Student: The target is the anaerobic benzoate catabolism transcriptional regulator from Posidoniimonas corsicana.

Target sequence: MMTTFDHQAFDARLGEQLRLARKKRGITKSGLAAGLQLPLTARQLEQIERGDASLSAVHLVQIVQRLDLPLALLLGRVLLDARLDESELAEAWQRLDGPARSRLRRLVCHVADGDAIESA

Starting minibinder: MSSKEKLKEAKERAKEVIKEAKEELKAAKKSGTFSFKALIDLYIELYEAEKRLQIEFIKAGASAGEIDKAVEENKQSFKEIDELAEEILLS

Computed backbone of the complex, before any changes:
Amino acid sequence: MMTTFDHQAFDARLGEQLRLARKKRGITKSGLAAGLQLPLTARQLEQIERGDASLSAVHLVQIVQRLDLPLALLLGRVLLDARLDESELAEAWQRLDGPARSRLRRLVCHVADGDAIESA
Amino acid sequence: MSSKEKLKEAKERAKEVIKEAKEELKAAKKSGTFSFKALIDLYIELYEAEKRLQIEFIKAGASAGEIDKAVEENKQSFKEIDELAEEILLS
Repeated sequence: MMTTFDHQAFDARLGEQLRLARKKRGITKSGLAAGLQLPLTARQLEQIERGDASLSAVHLVQIVQRLDLPLALLLGRVLLDARLDESELAEAWQRLDGPARSRLRRLVCHVADGDAIESA
Repeated sequence: MSSKEKLKEAKERAKEVIKEAKEELKAAKKSGTFSFKALIDLYIELYEAEKRLQIEFIKAGASAGEIDKAVEENKQSFKEIDELAEEILLS
């Protein structure tokens, strides 16, 4: 029965989503860290991506702006416990094909870079 | 209540939550007081309304076109919310 905000789980999920978004765009840790208006070291960014350090609000905004990553997309992926809601709606989701599932996920997570639907 | 009526209700609720989120963020910008926790709670409420809408689209068997229209409307609404949130976080 967990009713309070779990900062450690949040930091871990946030870091992972930032790492995935950065890698998808072909940007190195050192390139992103040094390119911020308030620079980080590559080590500091690595610690953030692993969830071993918390990200300040200023750095969060600078990173999402530099990555051209909508804040709502990032937070949607971090805050929804499952990246996919299929487990909560397993019966209904089982009746949908892959494109239909991708379309519905975009409703909640908006545009996802490089997801299956984008290349259509 | 029919699945089509439930879908309509979910669409109206999602629009209401978006409107309230924008109003809350504008008020917070004016007052200068808004915590990161409050921002997270605001986004959670947005996502819960959108998750309900997702469920009702499935139950109603909504067409790809209906869903794509809602996705595009959401994209614009959340872009506005993101801009307000980013201004607050940088202030």

Tutor: All structures and binding changes here are computed predictions, not laboratory measurements.

Student: The first trial is Q54N/A64K, in the binder's second and third helices. What happens?

Tutor: It is a far poorer predicted binder, so the starting design remains the reference. There, Gln54 hydrogen-bonds to the backbone of target Leu104 and touches Val108, while Ala64 sits against target Arg103. The variant has no reliable placement. Asparagine may be too short, or lysine may repel the arginine, but the pair cannot be separated.

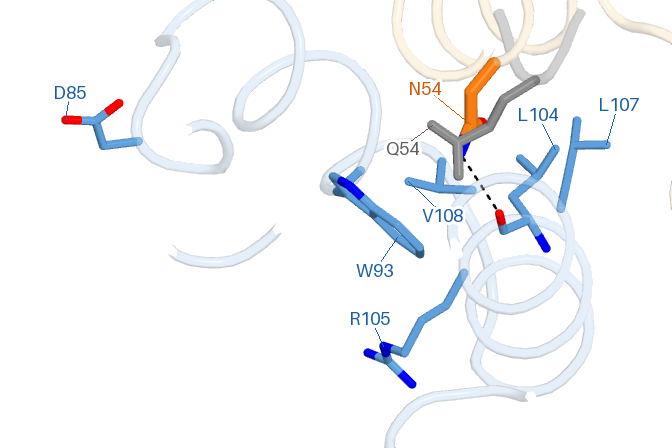
Q54N near target Leu104 and Val108, with the old side chain gray, the new one orange and target residues blue. Each close-up shows one of several predicted models, with close polar atoms joined by dashes; a bond that most other predictions lack is treated as absent in the text.

Student: What about A64F alone?

Tutor: Again a large predicted loss, with no trustworthy pose to inspect. Both phenylalanine and lysine are much bigger than alanine, so I infer that space beside target Arg103 is limited.

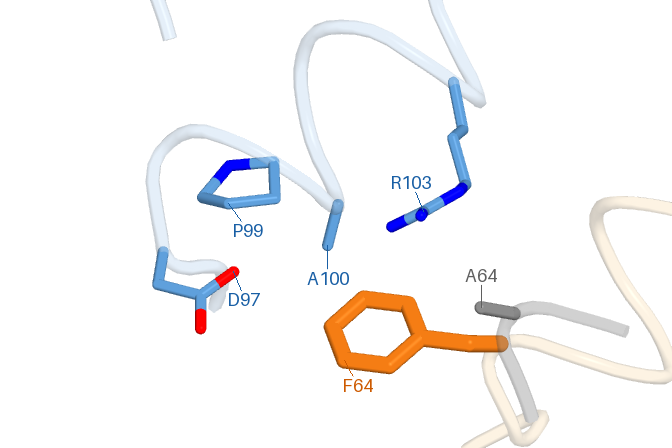
A64F beside target Pro99, Ala100 and Arg103.

Student: And A85V, in the third helix?

Tutor: That gives a predicted gain and becomes the reference. Binder Ala85 only grazes target Leu71, whereas valine rests against it, plausibly burying more nonpolar surface. Elsewhere, binder Phe36 picks up target Ala57, and binder Glu86 loses its hydrogen bond to target Gln65.

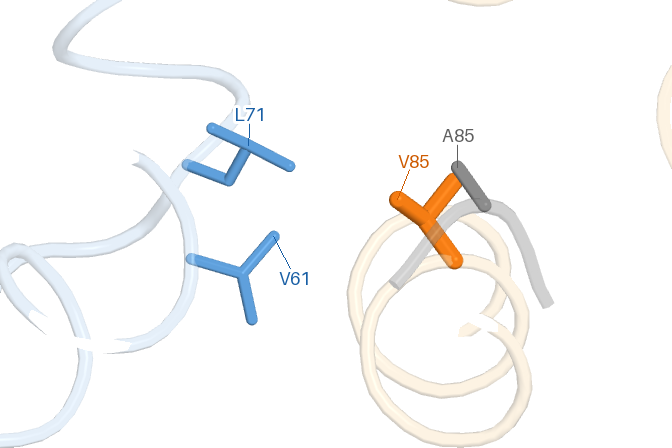
A85V with target Val61 and Leu71.

Student: How does Q54F fare?

Tutor: It is a poorer predicted binder, and Gln54 stays. The ring touches target Leu104, Leu107 and Val108, but cannot make glutamine's hydrogen bond to the Leu104 backbone. Binder Ile40, Leu53 and Ile55 also lose contact with target Leu79, Leu107 and Leu89, respectively. The added hydrophobic surface apparently fails to compensate.

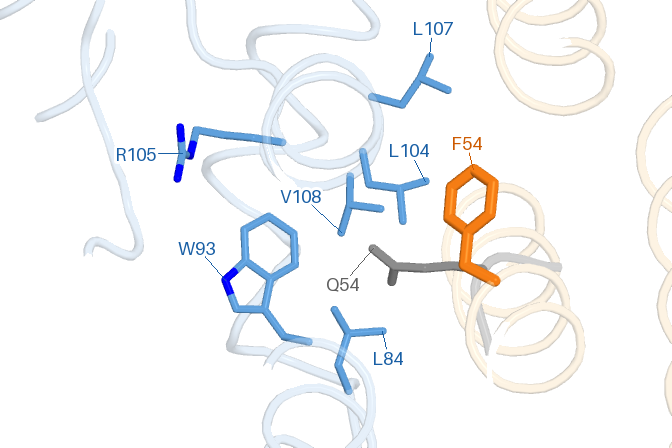
Q54F among target Leu104, Leu107 and Val108.

Student: What does E50A do in the second helix?

Tutor: Predicted binding is about level, so the reference stands. Alanine touches target Val108 just as binder Glu50 does, suggesting that this contact needs no carboxylate. Binder Ile44 and Tyr47 pick up target Phe5 and Val108, while binder Ile40 leaves target Leu79.

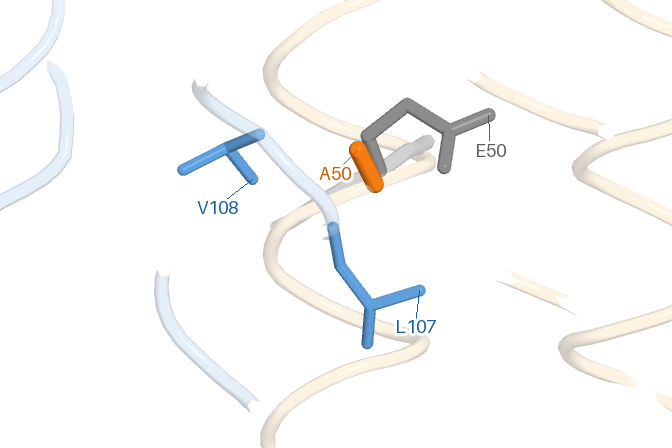
E50A beside target Leu107 and Val108.

Student: Next is Y43F/Y47N, both in that same helix.

Tutor: The predicted loss is large, and neither is kept. Binder Phe43 retains tyrosine's contacts with target Leu71, Ala72 and Leu75. Binder Tyr47, however, hydrogen-bonds to the backbone of target Ala72 and Gly76 and lies against Leu75, Gly76, Leu79 and Leu80, a patch that asparagine hardly reaches. Losing that ring is the likelier cause, though the trial does not isolate it.

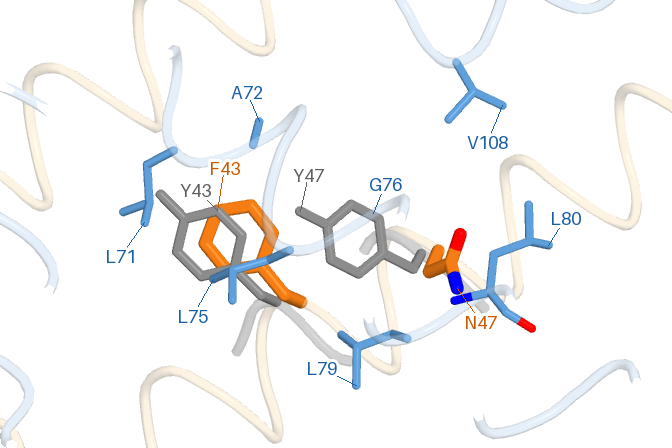
Y43F/Y47N with target Leu71, Ala72, Leu75, Gly76, Leu79 and Leu80.

Student: What about L39V, earlier in the helix?

Tutor: The prediction hardly moves, and the reference holds. Binder Leu39 only brushes target Ala57 and Leu60, and the shorter valine makes no consistent contact, so there seems little to lose. Binder Glu86 regains its hydrogen bond to target Gln65 without evident benefit.

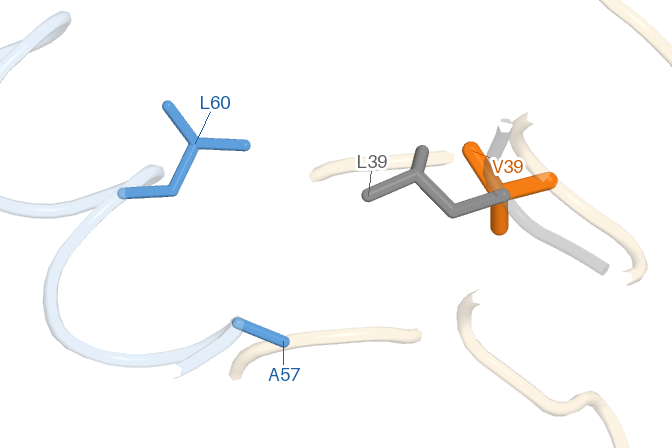
L39V near target Ala57 and Leu60.

Student: And K59N, at the helix's far end?

Tutor: It is neutral in the prediction and is not carried forward. Binder Lys59 forms a salt bridge with target Glu88, while asparagine hydrogen-bonds to target Arg95 instead. One polar contact may substitute for the other, or neither may matter much.

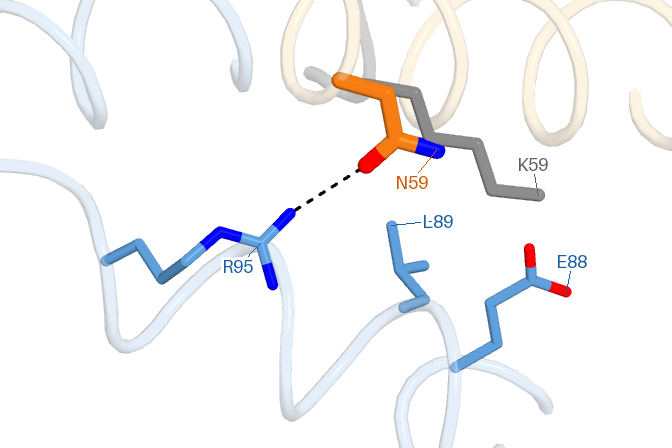
K59N with target Glu88, Leu89 and Arg95.

Student: What happens with L90W, near the binder's C-terminus?

Tutor: This is a much poorer predicted binder, so Leu90 stays. Leucine lies against target Val61, but with tryptophan the complex cannot be modelled with confidence. The broad, rigid ring may not fit, though no contacts are available to confirm that.

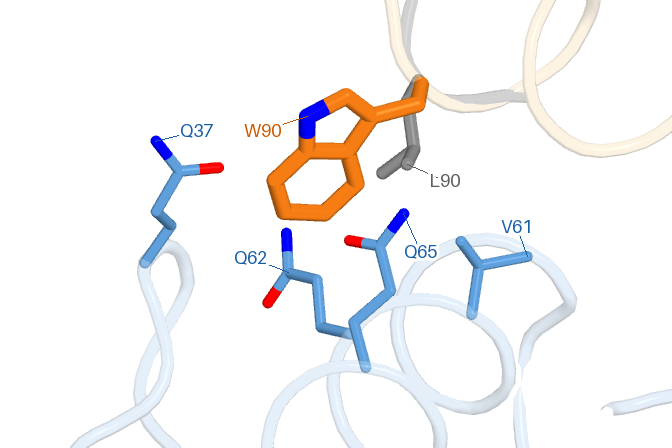
L90W near target Val61, Gln62 and Gln65.

Student: How about Y47F/K75E?

Tutor: Together they make a better predicted binder, which becomes the reference. Binder Phe47 gives up tyrosine's backbone hydrogen bonds but still covers target Leu75, Gly76, Leu79 and Leu80, and rests on Ala72. In the third helix, binder Lys75 sits near the like charge of target Arg106, whereas glutamate forms a salt bridge with it and touches His110. Turning repulsion into attraction plausibly helps, but neither replacement can take the credit alone. Given the Asn47 variant, the ring seems more important than its hydroxyl.

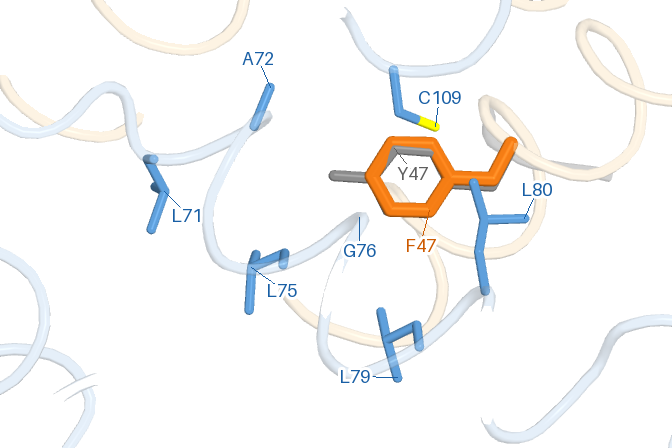
Y47F with target Ala72, Leu75, Gly76, Leu79 and Leu80.

Student: Then what does E75D do?

Tutor: There is no clear predicted change, so Glu75 remains. Aspartate keeps the salt bridge to target Arg106 and the contact with His110, adding a hydrogen bond to that histidine. Either acid's length seems to serve.

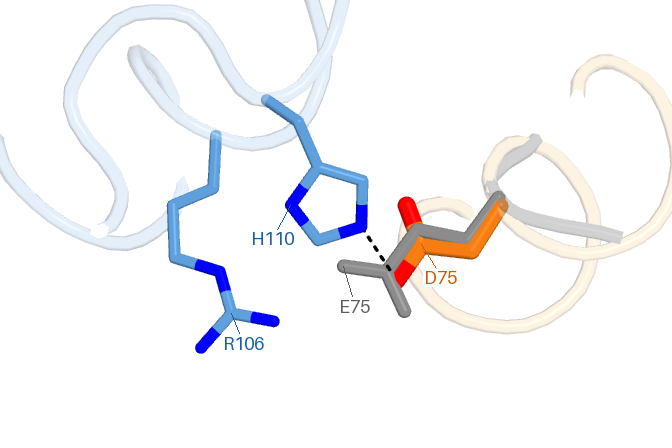
E75D with target Arg106 and His110.

Student: And F78L, a turn further along?

Tutor: A predicted gain makes this the new reference. Binder Leu78 touches target Ala72 and His110, as phenylalanine does, so its own contacts do not explain the result. Its smaller size may let neighbours settle: binder Phe47 and Glu50 now meet target His110, Glu50 with a hydrogen bond. Meanwhile, binder Glu50 leaves target Val108, binder Glu75 leaves His110, and binder Asn74 loses its hydrogen bond to the target Leu107 backbone.

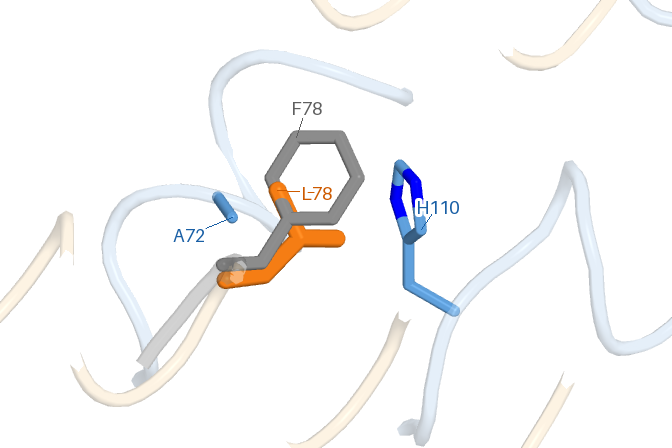
F78L beside target Ala72 and His110.

Student: How does Q54F do on this reference?

Tutor: It is once more a predicted loss and is dropped. The ring now meets target Leu89, Leu96 and Leu104, while binder Glu50 loses target His110 and binder Ile58 loses target Leu84. Both Phe54 variants forfeit the hydrogen bond to the Leu104 backbone, which suggests that it matters, although the ring's bulk could also disturb its neighbours.

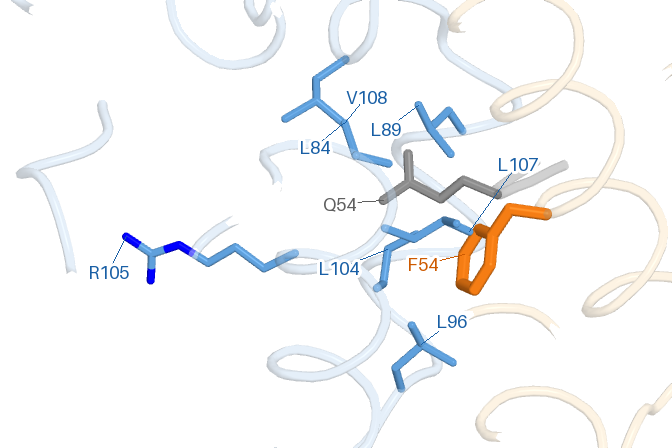
Q54F among target Leu89, Leu96, Leu104 and Val108.

Student: What about I44S, in the second helix?

Tutor: Predicted binding stays about the same, as does the reference. Binder Ile44 leans on target Leu79, which the small, polar serine only skims. That contact may be dispensable because binder Ile40 and Phe47 also cover this leucine.

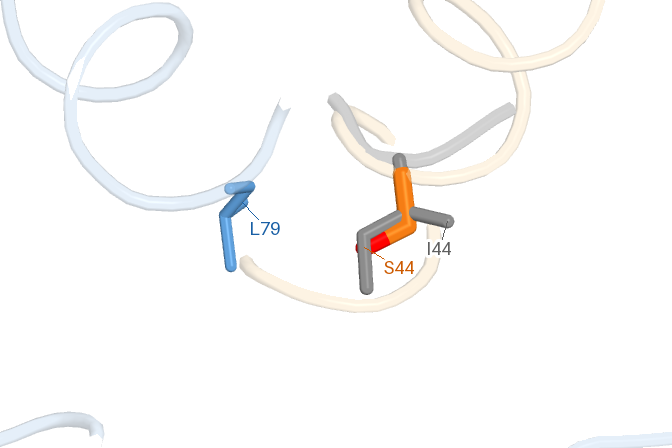
I44S beside target Leu79.

Student: And V85D?

Tutor: It brings a large predicted loss, so Val85 is retained. The binder shifts on the target, and Asp85 meets target Val111 rather than Leu71. Binder Phe36 loses target Phe10 and Ser56, and binder Ile40 loses Leu79, despite new contacts elsewhere. Burying a charge against leucine is probably costly, consistent with valine improving on alanine here.

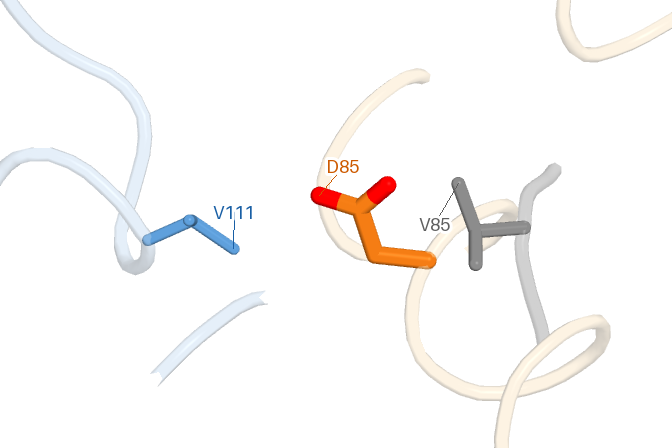
V85D near target Val111, with the old binder laid onto the new pose.

Student: What comes of F57R/D82Q?

Tutor: The pair is a far poorer predicted binder and is not kept. Binder Phe57, in the second helix, lies against target Leu104 and Leu107, while arginine finds no lasting partner. Binder Asp82, in the third, hydrogen-bonds to the backbone of target Leu71 and Ala72, but glutamine holds only Leu71. Binder Glu50 and Leu53 also lose target His110 and Leu107. Either the lost hydrophobic ring or the weakened polar anchor could be responsible.

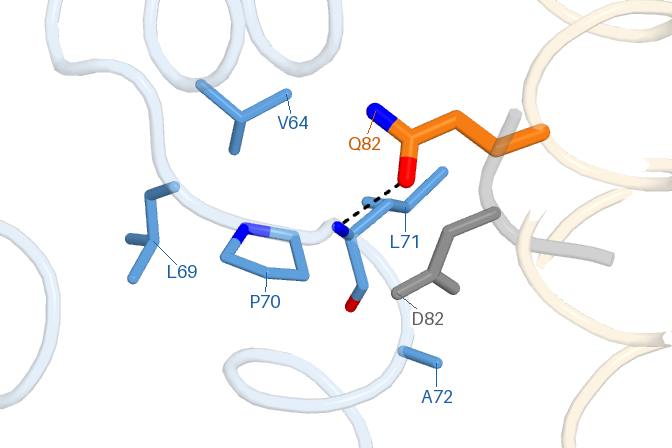
D82Q with target Pro70, Leu71 and Ala72.

Student: Which design is best overall?

Tutor: The one carrying Y47F/K75E/F78L/A85V. It is a far better predicted binder than the start, with a confidently modelled interface.

Final sequence: MSSKEKLKEAKERAKEVIKEAKEELKAAKKSGTFSFKALIDLYIELFEAEKRLQIEFIKAGASAGEIDKAVEENEQSLKEIDELVEEILLS

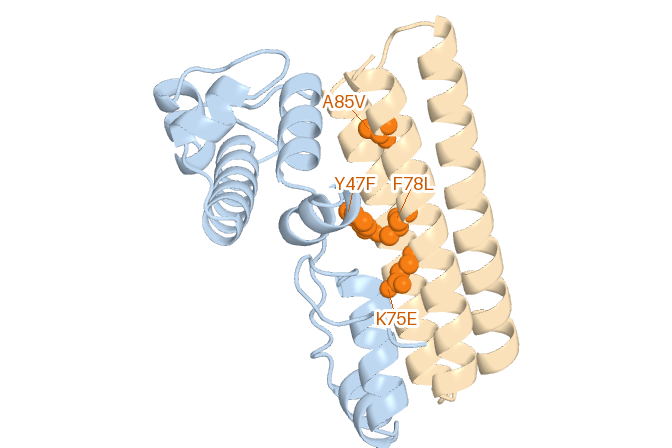
The final complex, with the target pale blue, the binder pale orange and side chains that differ from the start as orange spheres.

Student: So what does this target want from a binder?

Tutor: The predictions favor a largely hydrophobic face on two helices, with a few well-placed polar groups. On the binder, they favor an aromatic ring at 47 over target Leu75 to Leu80, leucine rather than phenylalanine at 78 beside target Ala72 and His110, and valine at 85 against target Leu71. Binder Gln54 supplies a hydrogen bond to the target Leu104 backbone, and an acid at 75 complements target Arg106, though its benefit over lysine is not isolated.

Binder Phe57, against target Leu104 and Leu107, and Asp82, at the backbone of target Leu71 and Ala72, look worth keeping, although they are only tested together. Binder Phe36, Ile40, Ile58 and Asp68 also line the modelled interface but are untested. Positions 39, 44, 50 and 59 each tolerate the replacement tried, though 50 is tested before it engages target His110.

The predictions argue against bulk at binder position 64, tryptophan at 90, phenylalanine at 54, aspartate at 85 and, probably, a small polar residue at 47.